Scientist: The target is a ferritin-like domain-containing protein from Bacillales, possibly just one domain of it, and the binder is an 84-residue minibinder.

Target sequence: MEFCFTEWRDYFRRNQSAVKELNCKYDQLSETERRVICSSVQQFQIGESSEGLFLIAAAKRFLKDCADKSYLEALILFIQDEQRHAGELEIFMNRHNIPKLEKHWVDQVFRRLRRFASLEQSITVLLTAEIIAAVYYDALKNVTGSVCLRSICGQILIDEEKHIEFQAEALHKFGRRRLKITNTCAVFSRFILLTGTLPVVWLYHRKVLKAGGKHFFVYLKEAYQEYVRAETLINT

Starting binder: DEKSIVIIIFFISLLIVAPLFKIMDLDYDDDDDDDDDDKEFFKEYFGDDFDDDDDDYDDDDRGGSLIGALSLTLHLFFKFVYPE

Predicted starting complex, target first:
């Protein structure tokens, strides 16, 4: 079975080595901007660190009979990118006295129960979040006058585009392993999941999206553009 | 109101997606109970403070669980929404 991700592992290693150290020491943030972005940045910061152990454990079990561990290695490096994003957002937040959110018990229950989901289901949900994050962080980058936050968003956007391509490659390989009918179910599930999630994200984050030049139909258009690009990679 | 409509649309999406997730994984059945290897592997890549004691919960058939699929979609919701 071909499940080799050596090129992705090498990419993530090079990218990690090239990431510049963040310095927010003299960063400035106006009170007007703070009011617009505060709650939204708080939520995305805690969301960036929500992937981890369950996903790696699922991948390890999936690759139990596979001598090639390059997918698992690439996945670990991907999760380290997510952890770096959360840490850098925290540095920005600490500089500007924006408190971290506490983990909520309702989400903690679902984080534990998701371990019963398959690797492919987990990657499908993750891809949906990455597509939305790409649109969100572009809007946040457009809004912010903070040099620190603009730098963070710039790197996140580079990483998210590669994360989408990485997830799409994994889903492509899953699709080659199953019947055409079940693959059609997978395609349909990704569309429905994104379509149901987009209004939720709009409702709770539209202040930042609008401030960043993404009115409702622009937001939808950009999300579906990323979705179509990902689907093309998955299905070809 | 607007909030209620959005939440209803998401729950309708969840009710459609969860069965589809279960169907798409029908031939994905890898049953591995050895969690001790997981801890040693995680220490190698993430260090000693990566000790997560809830990785012992997964003794059942994976990829067929409706609870898992529902939990993934609800976690996605809470990724973008902080409850109360």
């Amino acid at each position: 079975m071909e499940f080799c991700f050596t090129e992705w592992r090498d990419y993530f290693r090079r990218n990690q080595s090239a990431v510049k150290e963040l310095n927010c020491k003299y960063d400035q943030l106006s009170e007007t901007e703070r009011r617009v972005i505060c709650s939204s940045v708080q939520q995305f910061q805690i969301g960036e660190s929500s992937e981890g152990l369950f996903l790696i454990a699922a991948a390890k079990r999936f690759l139990k009979d596979c001598a090639d561990k390059s997918y698992l290695e690439a996945l670990i490096l991907f999760i380290q990118d997510e952890q770096r994003h959360a840490g850098e957002l925290e540095i920005f937040m600490n500089r500007h006295n924006i408190p971290k959110l506490e983990k909520h018990w309702v989400d903690q229950v679902f984080r534990r129960l998701r371990r019963f989901a398959s690797l492919e289901q987990s990657i499908t949900v993750l891809l949906t979040a990455e597509i939305i994050a790409a649109v969100y962080y572009d809007a946040l980058k457009n809004v912010t006058g903070s040099v620190c936050l603009r730098s963070i968003c710039g790197q996140i956007l580079i990483d998210e585009e590669k994360h989408i391509e990485f997830q799409a490659e994994a889903l492509h390989k899953f699709g080659r392993r199953r019947l055409k009918i079940t693959n059609t179910c997978a395609v349909f599930s990704r569309f429905i999941l994104l379509t149901g999630t987009l209004p939720v994200v709009w409702l709770y984050h539209r202040k930042v999206l609008k401030a960043g030049g993404k009115h409702f139909f622009v937001y939808l258009k950009e999300a579906y553009q990323e979705y179509v690009r990902a689907e093309t990679l998955i299905n070809t | 109101d607007e909030k209620s409509i959005v939440i209803i649309i998401f729950f309708i999406s969840l009710l459609i997606v969860a069965p589809l997730f279960k169907i798409m994984d029908l031939d994905y059945d890898d049953d591995d109970d050895d969690d001790d290897d997981d801890k040693e592997f995680f220490k190698e890549y993430f260090g000693d403070d990566f000790d997560d004691d809830d990785d012992d919960y997964d003794d059942d058939d994976r990829g067929g669980s409706l609870i898992g699929a529902l939990s993934l979609t609800l976690h996605l919701f809470f990724k973008f929404v902080y409850p109360e």

What is the site like?

Colleague: It is broad and mostly helical. Binder helix 1 lies along a hydrophobic stretch from target C185 to L203. Helix 2 covers target L53, I56 and I76, while helix 3 and the tail run past target F110, V125 and Q43. All structures and effects on binding here are a prediction model's presumably reasonable guesses, not measurements.

Scientist: What do the replacements K22V and D27E do?

Colleague: They are predicted to improve binding, and this mutant becomes the working design. In the loop after helix 1, D27 only grazes target R178. The longer glutamate lies against target L179 and hydrogen-bonds to its backbone and to T182. V22, like the lysine, hardly meets target Q121, so the extra reach at 27 is the likelier cause.

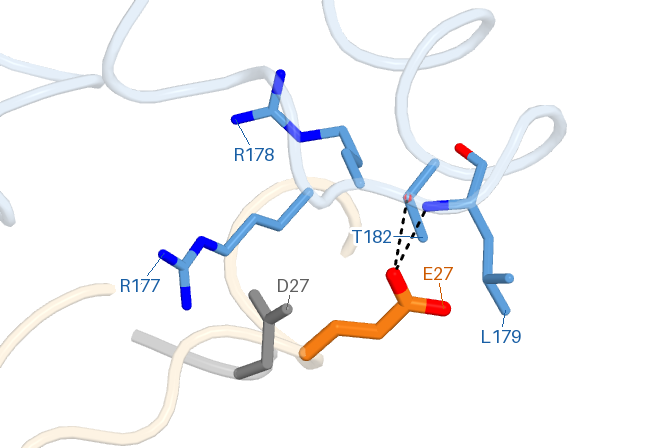
D27E near target R177, R178, L179 and T182, with the old side chain gray, the new one orange and target residues blue. In every panel, a dashed line is a polar contact in that particular model; a bond that most other predictions lack is treated as absent in the text.

Scientist: And F80L with Y82K?

Colleague: That is a large predicted loss. At the end of helix 3, F80 nestles among target F44, A129, I132, T197 and V201, and the smaller leucine misses I132 and T197. In the tail, lysine gives up Y82's packing against target L101 and H104 and its hydrogen bond to the E102 backbone. Either lost ring could be responsible.

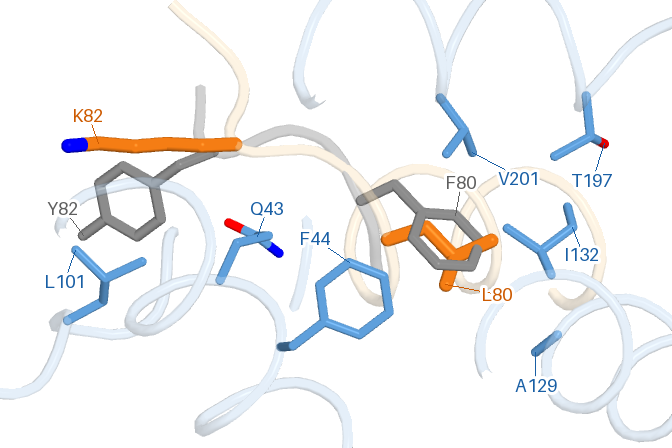
F80L and Y82K with target Q43, F44, L101, A129, I132, T197 and V201.

Scientist: How about L20E and F46L?

Colleague: Predicted affinity decreases sharply, and the binder has no reliable placement. In the working design, L20 of helix 1 rests on target C185, F188 and S189, and F46 of helix 2 on target I76 and I79. A charge on that largely nonpolar patch is probably costly, but the smaller residue at 46 may also contribute.

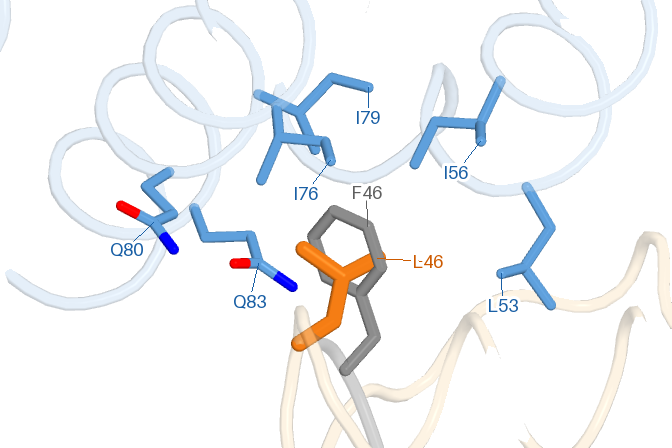
F46L with target L53, I56, I76, I79, Q80 and Q83.

Scientist: What happens with D25Y and T73Y?

Colleague: The mutant is far inferior by the score. D25, in helix 1, hydrogen-bonds to target S118 and Q121, whereas tyrosine merely leans on S118. Nearby, binder E27 loses its bond to the target L179 backbone. Y73, in helix 3, makes firmer contact with target L193 than threonine does, but added bulk may be a poor trade for those hydrogen bonds.

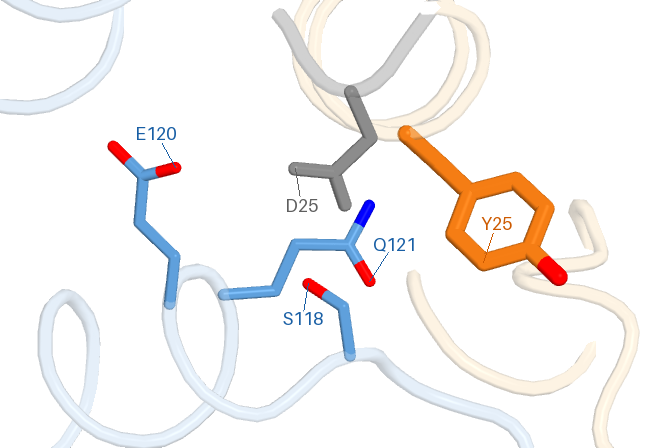
D25Y with target S118, E120 and Q121.

Scientist: Suppose the replacements are F10N and K79N.

Colleague: They are predicted to impair binding severely, leaving the binder's position uncertain. F10, in helix 1, ordinarily covers target T197 and V200. K79, in helix 3, reaches target A129 and hydrogen-bonds to the G47 backbone. Short, polar asparagine plausibly supplies neither the ring's nonpolar surface nor the lysine's reach.

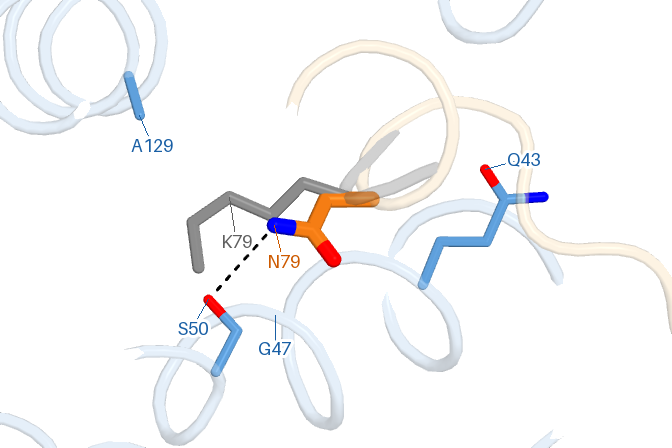
K79N with target Q43, G47, S50 and A129.

Scientist: What about F46L paired with I67S?

Colleague: Predicted affinity is much lower. Leucine at 46 keeps target I79 but exchanges I76 for the polar Q80. I67, in helix 3, only brushes target L113 and F116, and serine retains just the F116 touch. Both mutants carrying F46L fare badly, which suggests the ring matters, though neither isolates it.

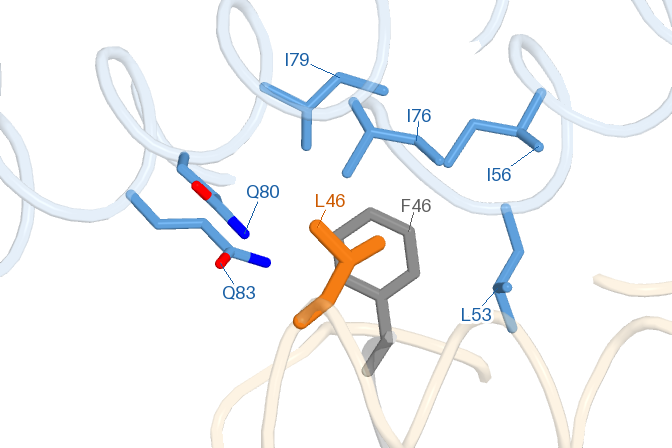
F46L with target L53, I56, I76, I79, Q80 and Q83.

Scientist: How do Y57N and F78L compare with the working design?

Colleague: They give a predicted loss. Y57, in the acidic loop, has a faint contact with target R61 that asparagine drops. In helix 3, L78 meets target V106, D107 and F110 just as phenylalanine does, and keeps its backbone bond to target Q43. These contacts don't readily explain the decline.

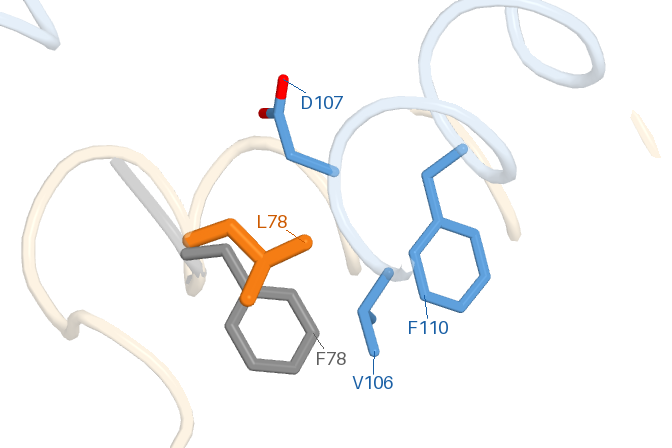
F78L with target V106, D107 and F110.

Scientist: And I9Q with F78H?

Colleague: Predicted affinity is essentially unchanged, so the working design stays. Histidine preserves all the partners of F78, perhaps because a flat ring suits that spot. In helix 1, I9 scarcely reaches target G196, while glutamine bonds to its backbone and contacts P199, with no net benefit to the pair.

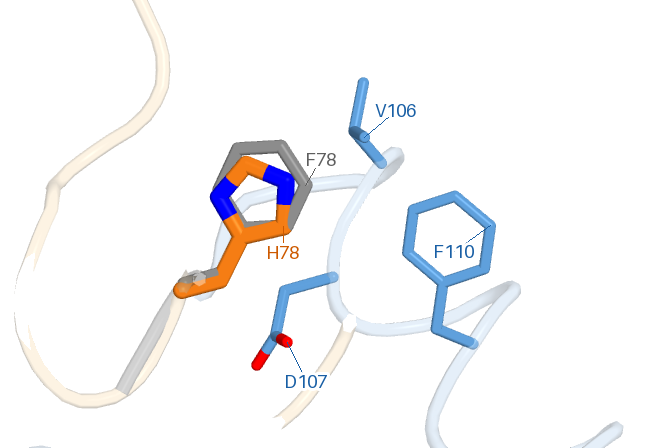
F78H with target V106, D107 and F110.

Scientist: What comes of D33Y and S71G?

Colleague: Predicted affinity increases, and this mutant is now the working design. The loop residue D33 has no lasting partner, but tyrosine lies against target R61, and aromatic rings pair well with arginine. Glycine in helix 3 has lighter contact than S71 with target F110, L113 and R114, possibly letting the binder settle differently. Binder M24 and E27 also gain contacts with target R177, and E27 bonds to the R178 backbone. The credit can't be divided between the replacements.

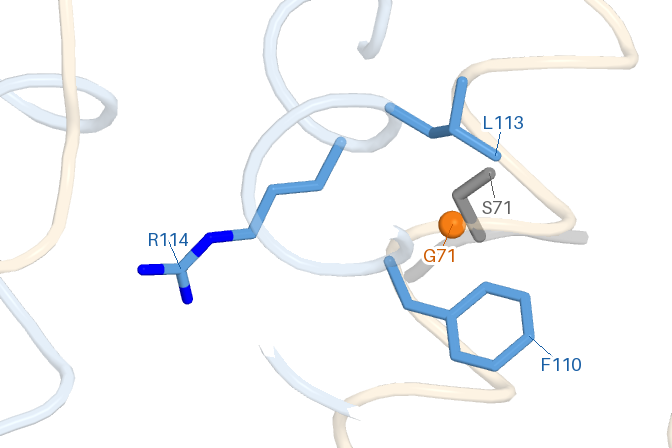
S71G with target F110, L113 and R114.

Scientist: What do F10Y and G63S do?

Colleague: The mutant is about level by the score and isn't kept. Tyrosine holds F10's contacts with target T197 and V200 and adds G196. In the loop before helix 3, serine sits against target S118, which glycine only skims. The binder's R177 contacts disappear, so they seem dispensable here.

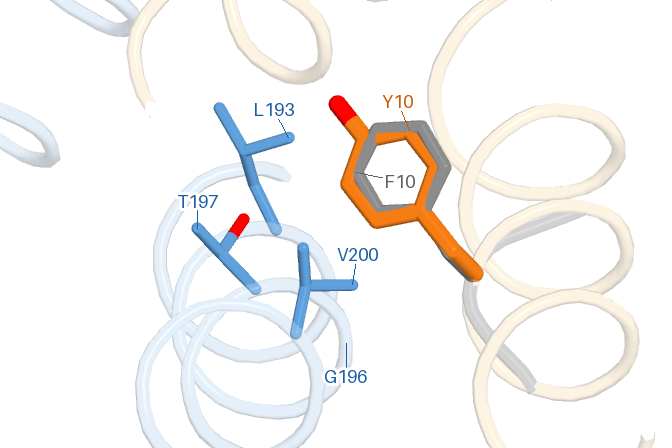
F10Y with target L193, G196, T197 and V200.

Scientist: And F10M together with Y82E?

Colleague: This pair is predicted to impair binding. Methionine keeps target V200 but loses T197. Glutamate at 82 abandons target Q43, L101, E102 and H104 and lies against Y204 instead. As with lysine, a flexible charged side chain seems a poor substitute for that tyrosine, although position 10 may share the blame.

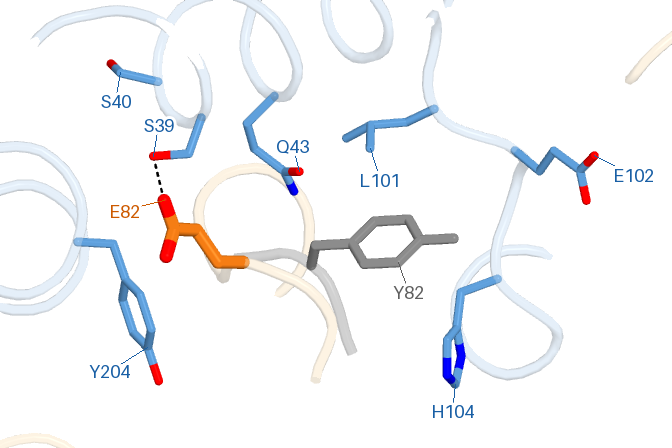
Y82E with target S39, S40, Q43, L101, E102, H104 and Y204.

Scientist: What is the effect of F46Y and F50W?

Colleague: There is no clear predicted change, and they aren't carried forward. Y46 stays on target I76 but loses I79. In the following loop, W50 stays on target L53 but loses Q83. Keeping I76, which leucine does not, fits a preference for a ring at 46.

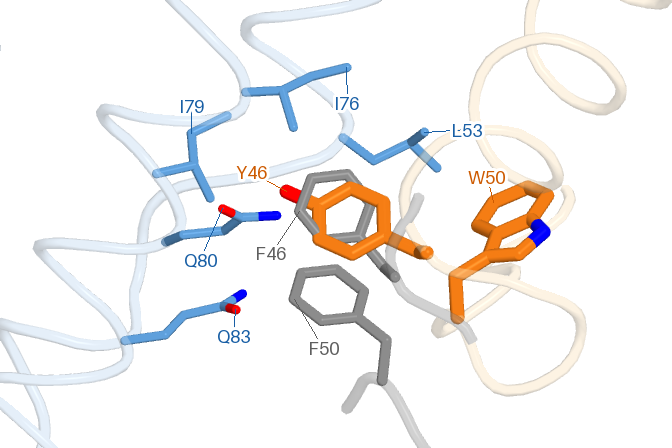
F46Y and F50W with target L53, I76, I79, Q80 and Q83.

Scientist: How does F10W with F41Y fare?

Colleague: Predicted affinity is far lower. Y41, in helix 2, touches target I76 as phenylalanine does. Tryptophan at 10 keeps target V200 but loses T197, and binder F78 loses its backbone bond to target Q43. The larger ring may fit poorly between the helices, though a cost from the hydroxyl at 41 can't be excluded.

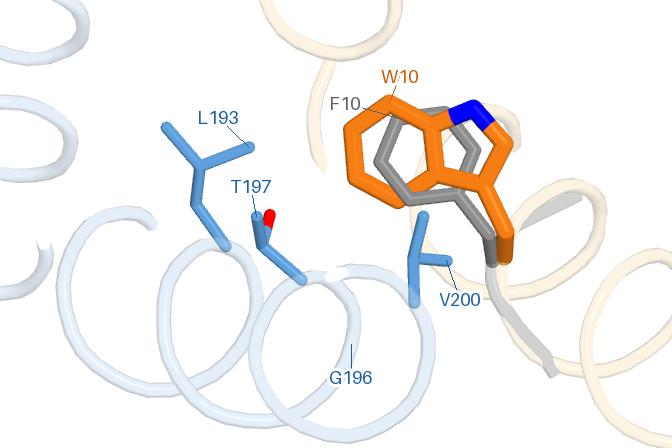
F10W with target L193, G196, T197 and V200.

Scientist: What about D25Q and F77M?

Colleague: They bring a large predicted loss. Glutamine removes the like-charge pairing with target E120 and hydrogen-bonds to it and to S118, which sounds helpful. But like tyrosine at 25, it loses the hydrogen bond to target Q121. In helix 3, methionine also has a much lighter hold on target V200 than F77. Either could outweigh the charge relief.

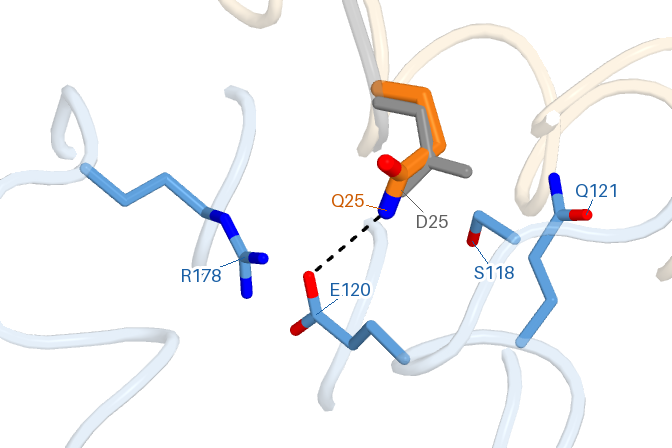
D25Q with target S118, E120, Q121 and R178.

Scientist: And D58E with D61N?

Colleague: Predicted affinity holds roughly steady, and the working design stands. Both lie in the acidic loop. E58 drops aspartate's marginal contact with target R115, and N61 only grazes target R61 and F116, where D61 rests on R115 and F116. These loop contacts appear to contribute little.

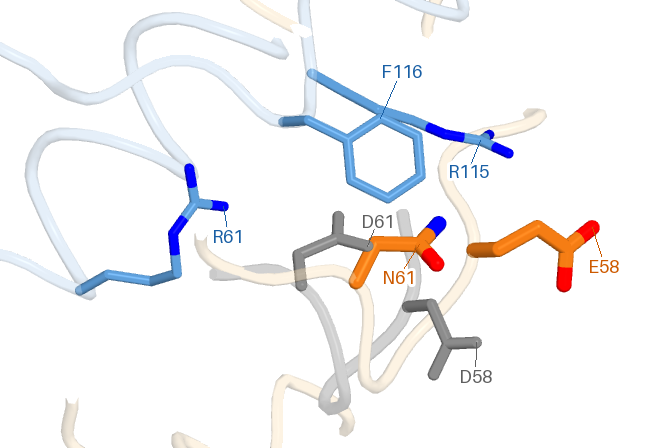
D61N and D58E with target R61, R115 and F116.

Scientist: What happens with V6L and F50W?

Colleague: The mutant is markedly inferior by the score. V6, in helix 1, fits against target P199, V200 and L203. Leucine loses V200, and binder E2 comes away from target L203, as though the longer side chain displaces the helix. W50 again keeps target L53 and loses Q83. Because it is tolerated alongside F46Y, V6L is the stronger suspect.

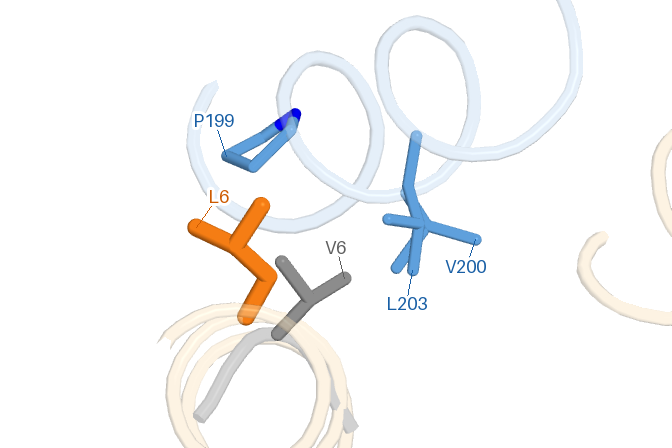
V6L with target P199, V200 and L203.

Scientist: Which design comes out best overall?

Colleague: The one carrying K22V, D27E, D33Y and S71G. Its predicted affinity is higher than the starting binder's, and its interface is modelled with confidence.

Its sequence is: DEKSIVIIIFFISLLIVAPLFVIMDLEYDDDDYDDDDDKEFFKEYFGDDFDDDDDDYDDDDRGGSLIGALGLTLHLFFKFVYPE

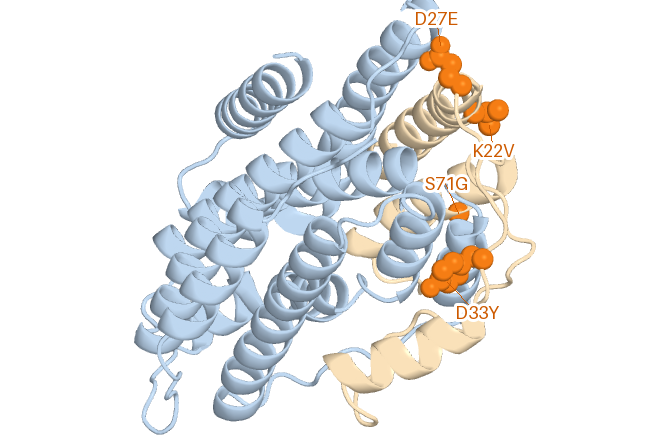
The final complex, with the target pale blue, the binder pale orange and side chains that differ from the start as orange spheres.

Scientist: So what does this target want from a binder?

Colleague: The predictions favor closely fitted nonpolar side chains, though paired replacements make each assignment an inference. On binder helix 1, that means valine at 6, phenylalanine or tyrosine at 10, and leucine at 20. Helix 2 appears to need phenylalanine or tyrosine at 46, against target I76. Helix 3 and the tail do best with phenylalanine at 77 and 80, a ring at 78, and tyrosine at 82.

The favored polar residues are binder D25 for target S118 and Q121, E27 for target L179 and T182, and K79 for target G47, S50 and E51. Both predicted gains include a loop residue reaching a new partner, E27 with V22 and Y33 with G71. The predictions argue against charge at 20, trading the interface rings for leucine, methionine or flexible polar residues, and extra bulk such as leucine at 6 or tryptophan at 10.